# Editing a minibinder against a PIN domain protein

The target is a PIN domain-containing protein. The binding site comprises a loop, the helix that follows it and parts of neighboring helices, with hydrophobic patches lying among charged side chains.

Target sequence: MSQESPLSGGKEVIVDANIFIAIGDPSNTKFVQFRSAVQTAGVVLKLPRRVIGEVGGRDTYRVQTALDEGWAEIIDAPDPTDGDAVAASDIARRTIANMTDKPEHEVEKTDTILAGLAIQYVRDRSTSGVIVLTDDKPAKEGIQNAVTAQGYTGTIEVYGLADIIGDEPGGSMRLI

Starting binder, 63 residues: NPRERYRNEYLYYIRIAKEMSKYFPLDVVLEFLEKVKKRFPEYAVFVEEYMDKLKRKEKEENQ

Predicted complex (target, then binder):
Amino acid sequence: MSQESPLSGGKEVIVDANIFIAIGDPSNTKFVQFRSAVQTAGVVLKLPRRVIGEVGGRDTYRVQTALDEGWAEIIDAPDPTDGDAVAASDIARRTIANMTDKPEHEVEKTDTILAGLAIQYVRDRSTSGVIVLTDDKPAKEGIQNAVTAQGYTGTIEVYGLADIIGDEPGGSMRLI
Amino acid sequence: NPRERYRNEYLYYIRIAKEMSKYFPLDVVLEFLEKVKKRFPEYAVFVEEYMDKLKRKEKEENQ
């Protein structure tokens, strides 16, 4: 019945740069599978500008390929005066700090903006919802906790790469 | 609640910066935002993105 990708539901899709690290270069089976899933769903990934700066070297090429081919586009960070977005960032940061045994001020600050951005998107746009794609487990939990605490369960969903392309051997059979 | 008070203080200063951006040159606003960033290190990413947005906006308007 529903073997459809989570991306097919008409939701806006915000993507963390670590997805581009996980899929490898354009010749990698995971990259091909992910691109195919995105293009088949008819989605243009929303890539926060700040998050791009974390993709370095060869990984920048992967992001540029998605931009050039038109299945990703750059978006701005949340409005810095948006109290809901800032509060969501606080929840995500505390969650990540607890999971990684770090003080809150040592948490990667760019990981904390995705929850706020998703909330702004749902609140300020005509959309059926938002999907956040991240392959970082602490970030995934932090965003999920923020989403739940702010009352957006189901409207904002958080997925990893495996939820989009599966754990299929093709992705893991890449030669060294 | 100390966390809410800290966040409310941040929001107050960043709103001041947005109001300043209507009346002052970019370099004055950026200097103020550097101070906001140092005072609220947990929100540095929001401040940095706002500073970058202001720089991009000025560049576009000067074209």

The binder meets this surface with helix 1, helix 3 and the loop preceding helix 3. Nothing here is measured in a lab: the structures are computed, and each effect is judged from the modelled interface.

## R3F+R7E

R3F+R7E lowers predicted affinity. In helix 1, Arg3 pairs with target Glu104, while Arg7 pairs with target Asp90 and lies against Val86 and Ala87. Neither replacement keeps a steady contact. An acid at position 7 probably suits Asp90 poorly, though the edits are not separated.

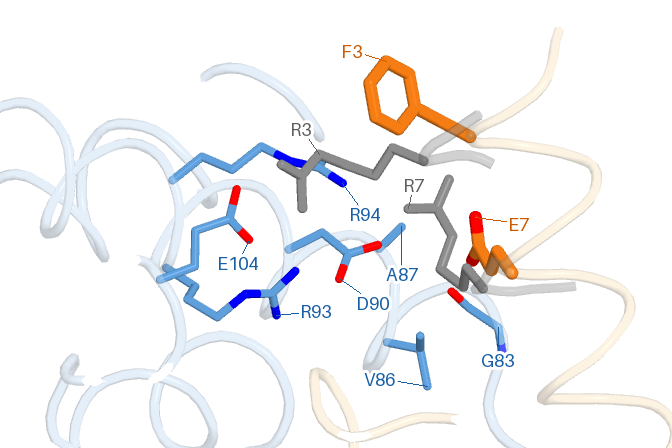
R3F+R7E near target Val86, Asp90, Arg94 and Glu104, with old side chains gray, new ones orange and target residues blue. In every panel, a dashed line is a polar contact in that particular model; some don't hold up in repeat predictions, and the text doesn't count them.

## Y43S+F46L

With Y43S+F46L, predicted binding is far weaker. The binder's loop residue Tyr43 covers target Val86 and hydrogen-bonds to Asp90, while Phe46 in helix 3 rests on target Pro78, Pro80, Val86, Ser89 and Ile113. The mutant cannot be placed reliably, plausibly because the smaller side chains leave this patch underfilled.

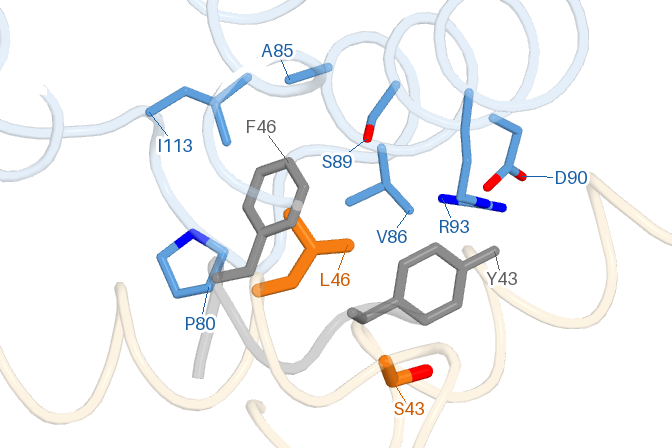
Y43S+F46L laid onto the earlier pose, near target Pro80, Val86 and Asp90.

## L11Y

Predicted affinity falls sharply with L11Y. Leu11 in helix 1 fits against target Thr81, Gly83 and Val86. Tyrosine finds no lasting contact, and the binder's Tyr10, Arg15 and Lys18 also lose packing. The ring may be too large to sit so close to the target backbone.

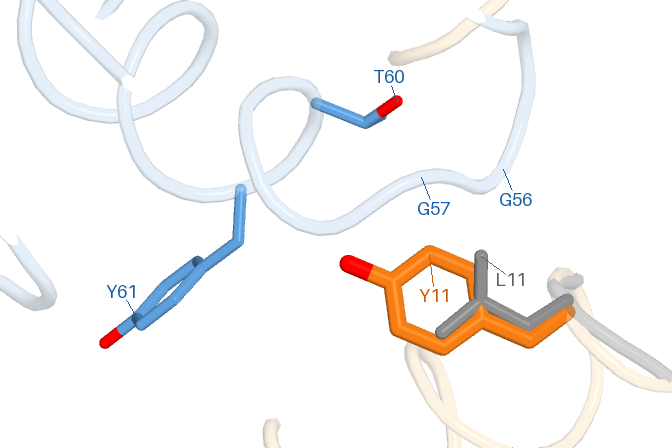
L11Y with the old binder laid onto the new pose, near target Gly56, Gly57, Thr60 and Tyr61.

## Y43T+R56E

Y43T+R56E gives much weaker predicted binding. Threonine is probably too short to reproduce Tyr43's contacts with target Val86 and Asp90. In helix 3, Arg56 pairs with target Asp76, a salt bridge glutamate cannot make. Either edit could explain the uncertain docking.

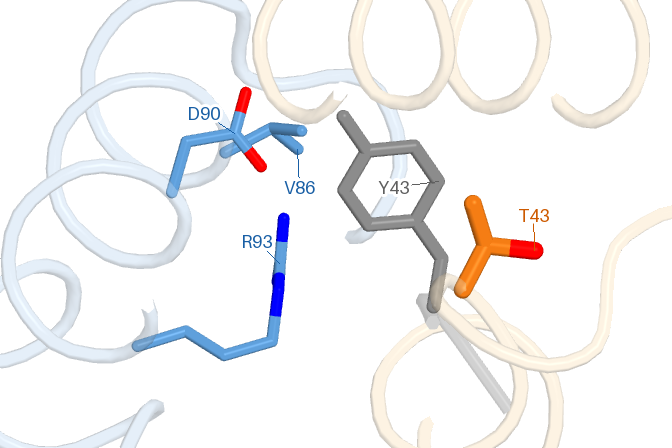
Y43T laid onto the earlier pose, near target Val86, Asp90 and Arg93.

## R7K

R7K brings a large drop in predicted affinity. Lysine retains the positive charge, yet no dependable binding arrangement emerges. Arginine's longer reach and flat guanidinium group may be what let it engage target Asp90 while lying across Val86 and Ala87.

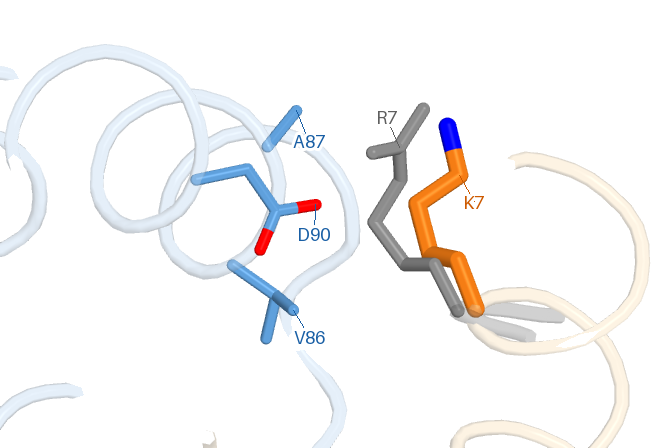
R7K laid onto the earlier pose, near target Val86, Ala87 and Asp90.

## K18L+E48P

For K18L+E48P, predicted binding is much weaker. Leucine in helix 1 still touches target Thr81 but gives up Lys18's salt bridge to Asp79. Proline loses Glu48's salt bridge to target Arg50 and may distort helix 3, where the binder's Glu49 and Arg56 also lose packing. A new backbone hydrogen bond from binder Val45 to Arg50 apparently does not compensate.

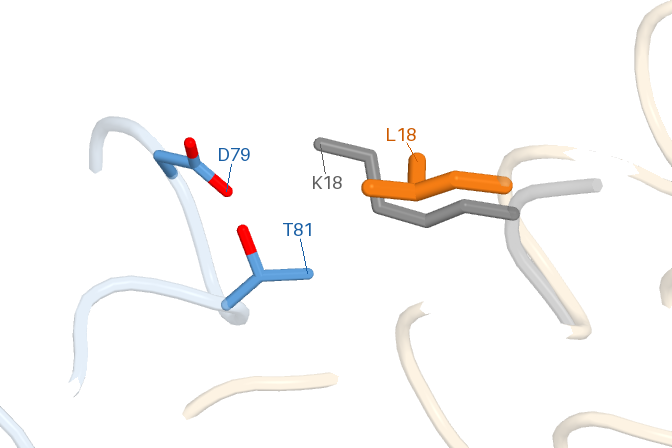
K18L beside target Asp79 and Thr81.

## R3E+V36I

R3E+V36I raises predicted affinity and becomes the running best. Although Arg3 pairs with target Glu104, it also crowds the positively charged Arg93 and Arg94. Glu3 instead forms a salt bridge with Arg94, at the price of approaching Asp90. Position 36 in helix 2 has no steady target contact either way, so the charge reversal is the likelier cause, though it is not tested alone.

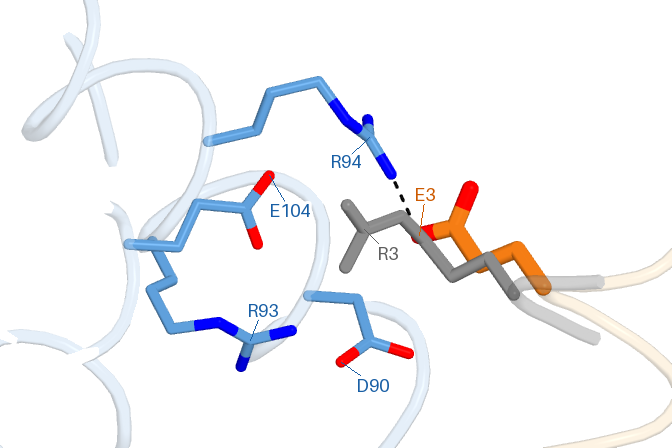
R3E among target Asp90, Arg93, Arg94 and Glu104.

## Y10V

Y10V leaves predicted affinity far below the running best. Tyr10 in helix 1 hydrogen-bonds to the backbone of target Pro80 and leans on Val86. Valine lacks both the hydroxyl and the reach, which may be why the mutant has no well-defined position on the target.

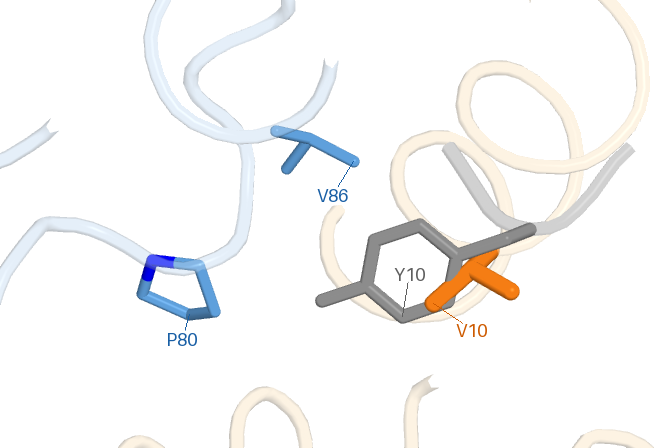
Y10V laid onto the earlier pose, near target Pro80 and Val86.

## L11R+Y43D

Predicted binding weakens greatly with L11R+Y43D, and the docking becomes unreliable. Arginine brings a long, charged chain to where Leu11 nestles against target Thr81 and Gly83. Aspartate removes Tyr43's ring and would put a negative charge near target Asp90. Both are plausible liabilities.

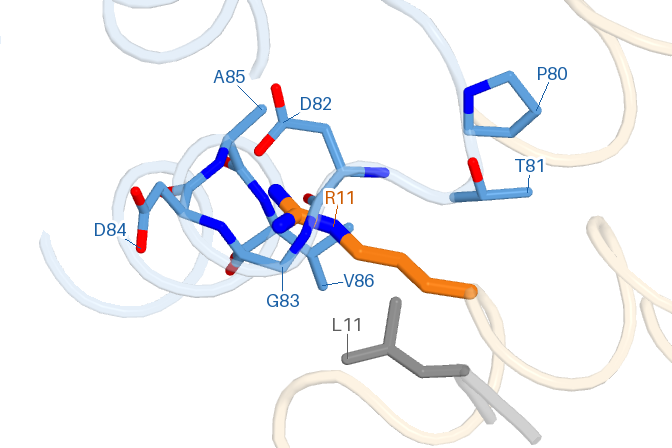
L11R laid onto the earlier pose, near target Thr81, Gly83 and Val86.

## K18A

K18A leaves predicted affinity about the same and is not retained. Alanine loses the salt bridge to target Asp79 and only grazes Thr81, so those contacts seem dispensable. This makes the proline the likelier source of the loss in K18L+E48P.

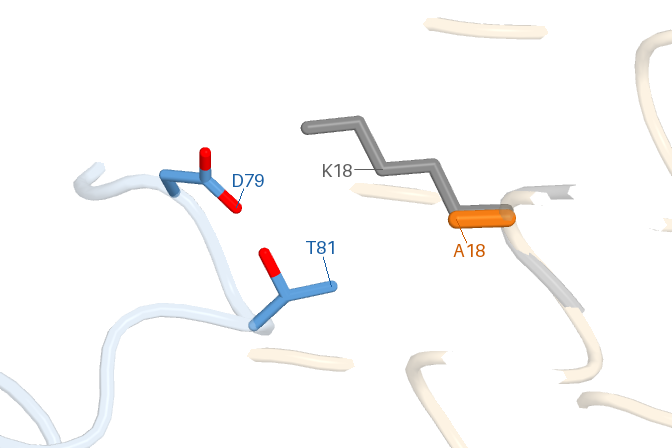
K18A beside target Asp79 and Thr81.

## E3D+P41A

With E3D+P41A, predicted binding is essentially unchanged, and the running best stands. Asp3 keeps the salt bridge to target Arg94 and no longer crowds Asp90. Alanine gives up only the faint contact between the binder's loop residue Pro41 and target Lys109. Next to it, binder Glu42 gains a salt bridge to target Arg93 but also nears the like-charged Glu104.

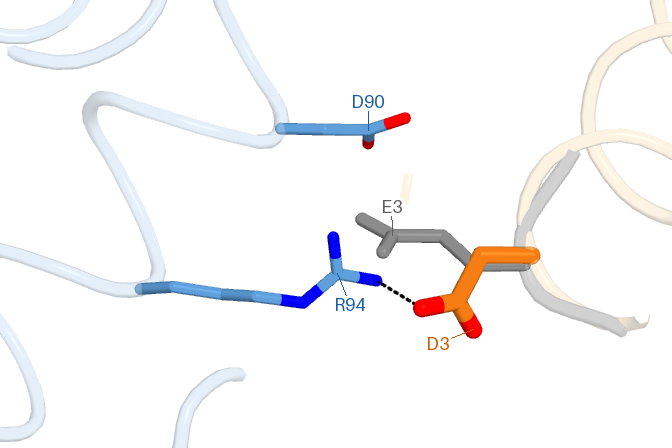
E3D beside target Asp90 and Arg94.

## R7N+K53H

R7N+K53H has much lower predicted affinity. Asn7 hydrogen-bonds to target Asp90 but loses the salt bridge and the packing on Val86 and Ala87. In helix 3, His53 only brushes target Asp76, as Lys53 does. Given the R7K result, losing Arg7 is probably the main cost.

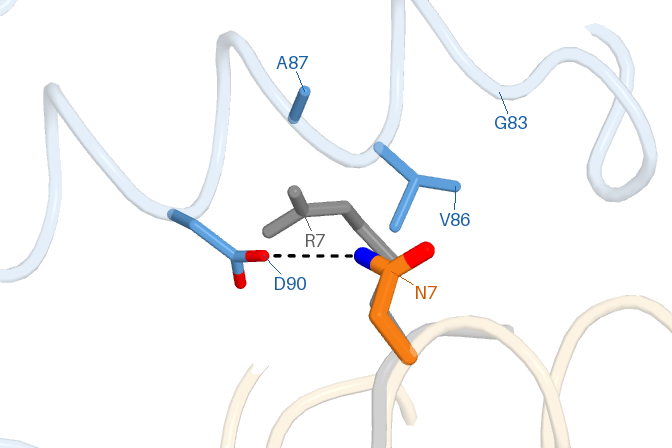
R7N beside target Gly83, Val86, Ala87 and Asp90.

## E42L

E42L strengthens predicted binding and becomes the running best. In the preceding design, the binder's loop residue Glu42 rests on target Arg93 without a steady salt bridge. Leucine keeps that packing and reaches His105 as well. A nonpolar group may suit the arginine's hydrocarbon stem and the histidine ring, and it removes an acid from the vicinity of target Glu104. The gain comes even though binder Phe46 loses contact with target Ala85 and Ile113.

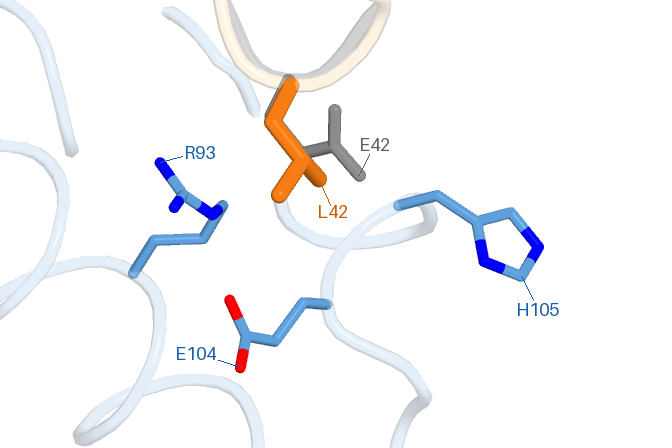
E42L among target Arg93, Glu104 and His105.

## Y50F

Predicted affinity holds steady with Y50F, which is not carried forward. Both rings pack on target Pro80 from helix 3, suggesting that the hydroxyl adds little here.

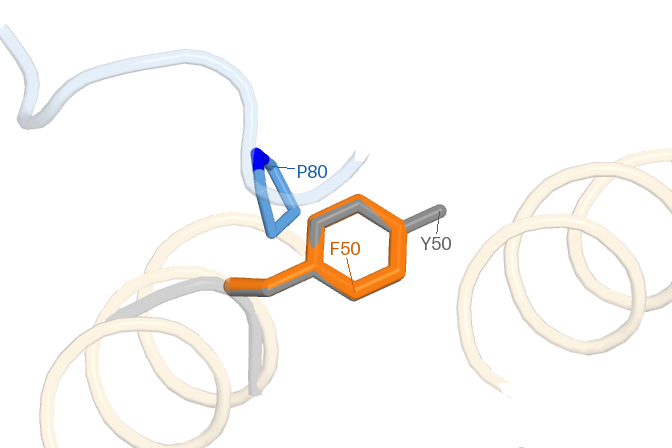
Y50F against target Pro80.

## F46K

F46K makes predicted binding far weaker. Phe46 covers target Pro78, Pro80, Val86 and Ser89, and with lysine in its place the complex cannot be modelled with confidence. Trading a broad ring for a flexible, charged chain probably spoils this largely nonpolar contact.

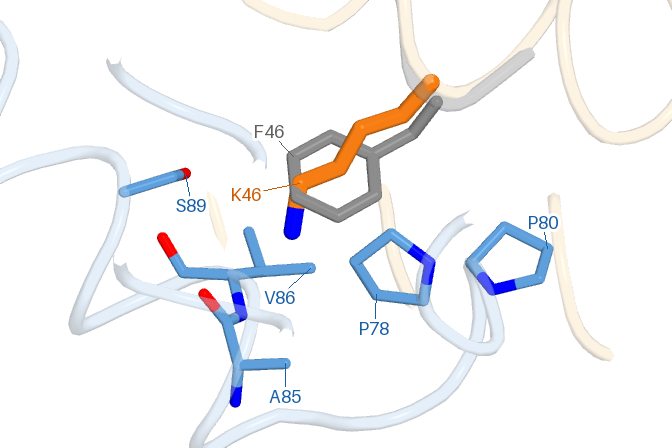
F46K laid onto the earlier pose, near target Pro78, Pro80, Val86 and Ser89.

## K53R

K53R makes no real difference to predicted affinity, so the running best is kept. Whereas Lys53 scarcely meets target Asp76, arginine hydrogen-bonds to the backbone of Ala77 and Pro78, and binder Phe46 regains target Ile113. The contacts do not explain why these additions bring no gain.

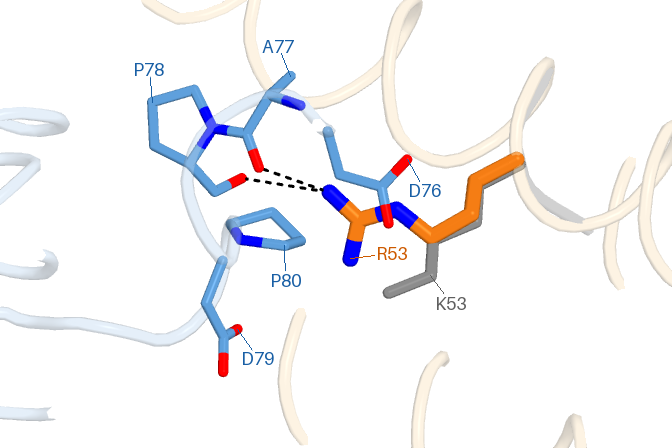
K53R beside the target loop from Asp76 to Pro80.

## The final design

The best design overall carries R3E+V36I+E42L. Its predicted binding is far stronger than the starting binder's, and its interface is modelled with confidence.

Final sequence: NPEERYRNEYLYYIRIAKEMSKYFPLDVVLEFLEKIKKRFPLYAVFVEEYMDKLKRKEKEENQ

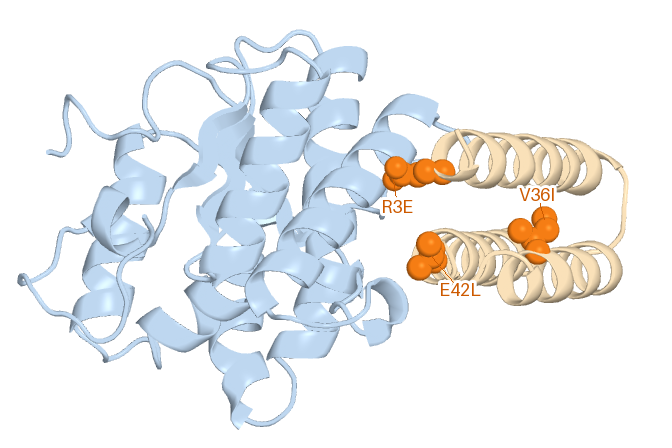
The final complex, with the target pale blue, the binder pale orange and side chains that differ from the start as orange spheres.

## What this target wants from a binder

The predictions favor close packing over target Pro78, Pro80, Thr81, Gly83 and Val86, with polar contacts to Asp90. On the binder, that means tyrosine at 10 to reach the Pro80 backbone, leucine at 11 against Gly83, phenylalanine at 46 on the nonpolar patch, and arginine at 7, where even lysine fares poorly. Tyr43 also appears important, although it is only ever replaced alongside another edit.

Near the target's basic residues, the predictions favor an acid at binder position 3 facing Arg94 and leucine at 42 against Arg93 and His105. Lys18 can be trimmed to alanine, position 50 accepts either tyrosine or phenylalanine, and extra hydrogen bonds from position 53 give no predicted benefit.

The changes to avoid are shrinking the aromatic residues at binder positions 10, 43 and 46, putting a charge at 43 or 46, enlarging Leu11, replacing Arg7 and, probably, placing proline at 48 in helix 3.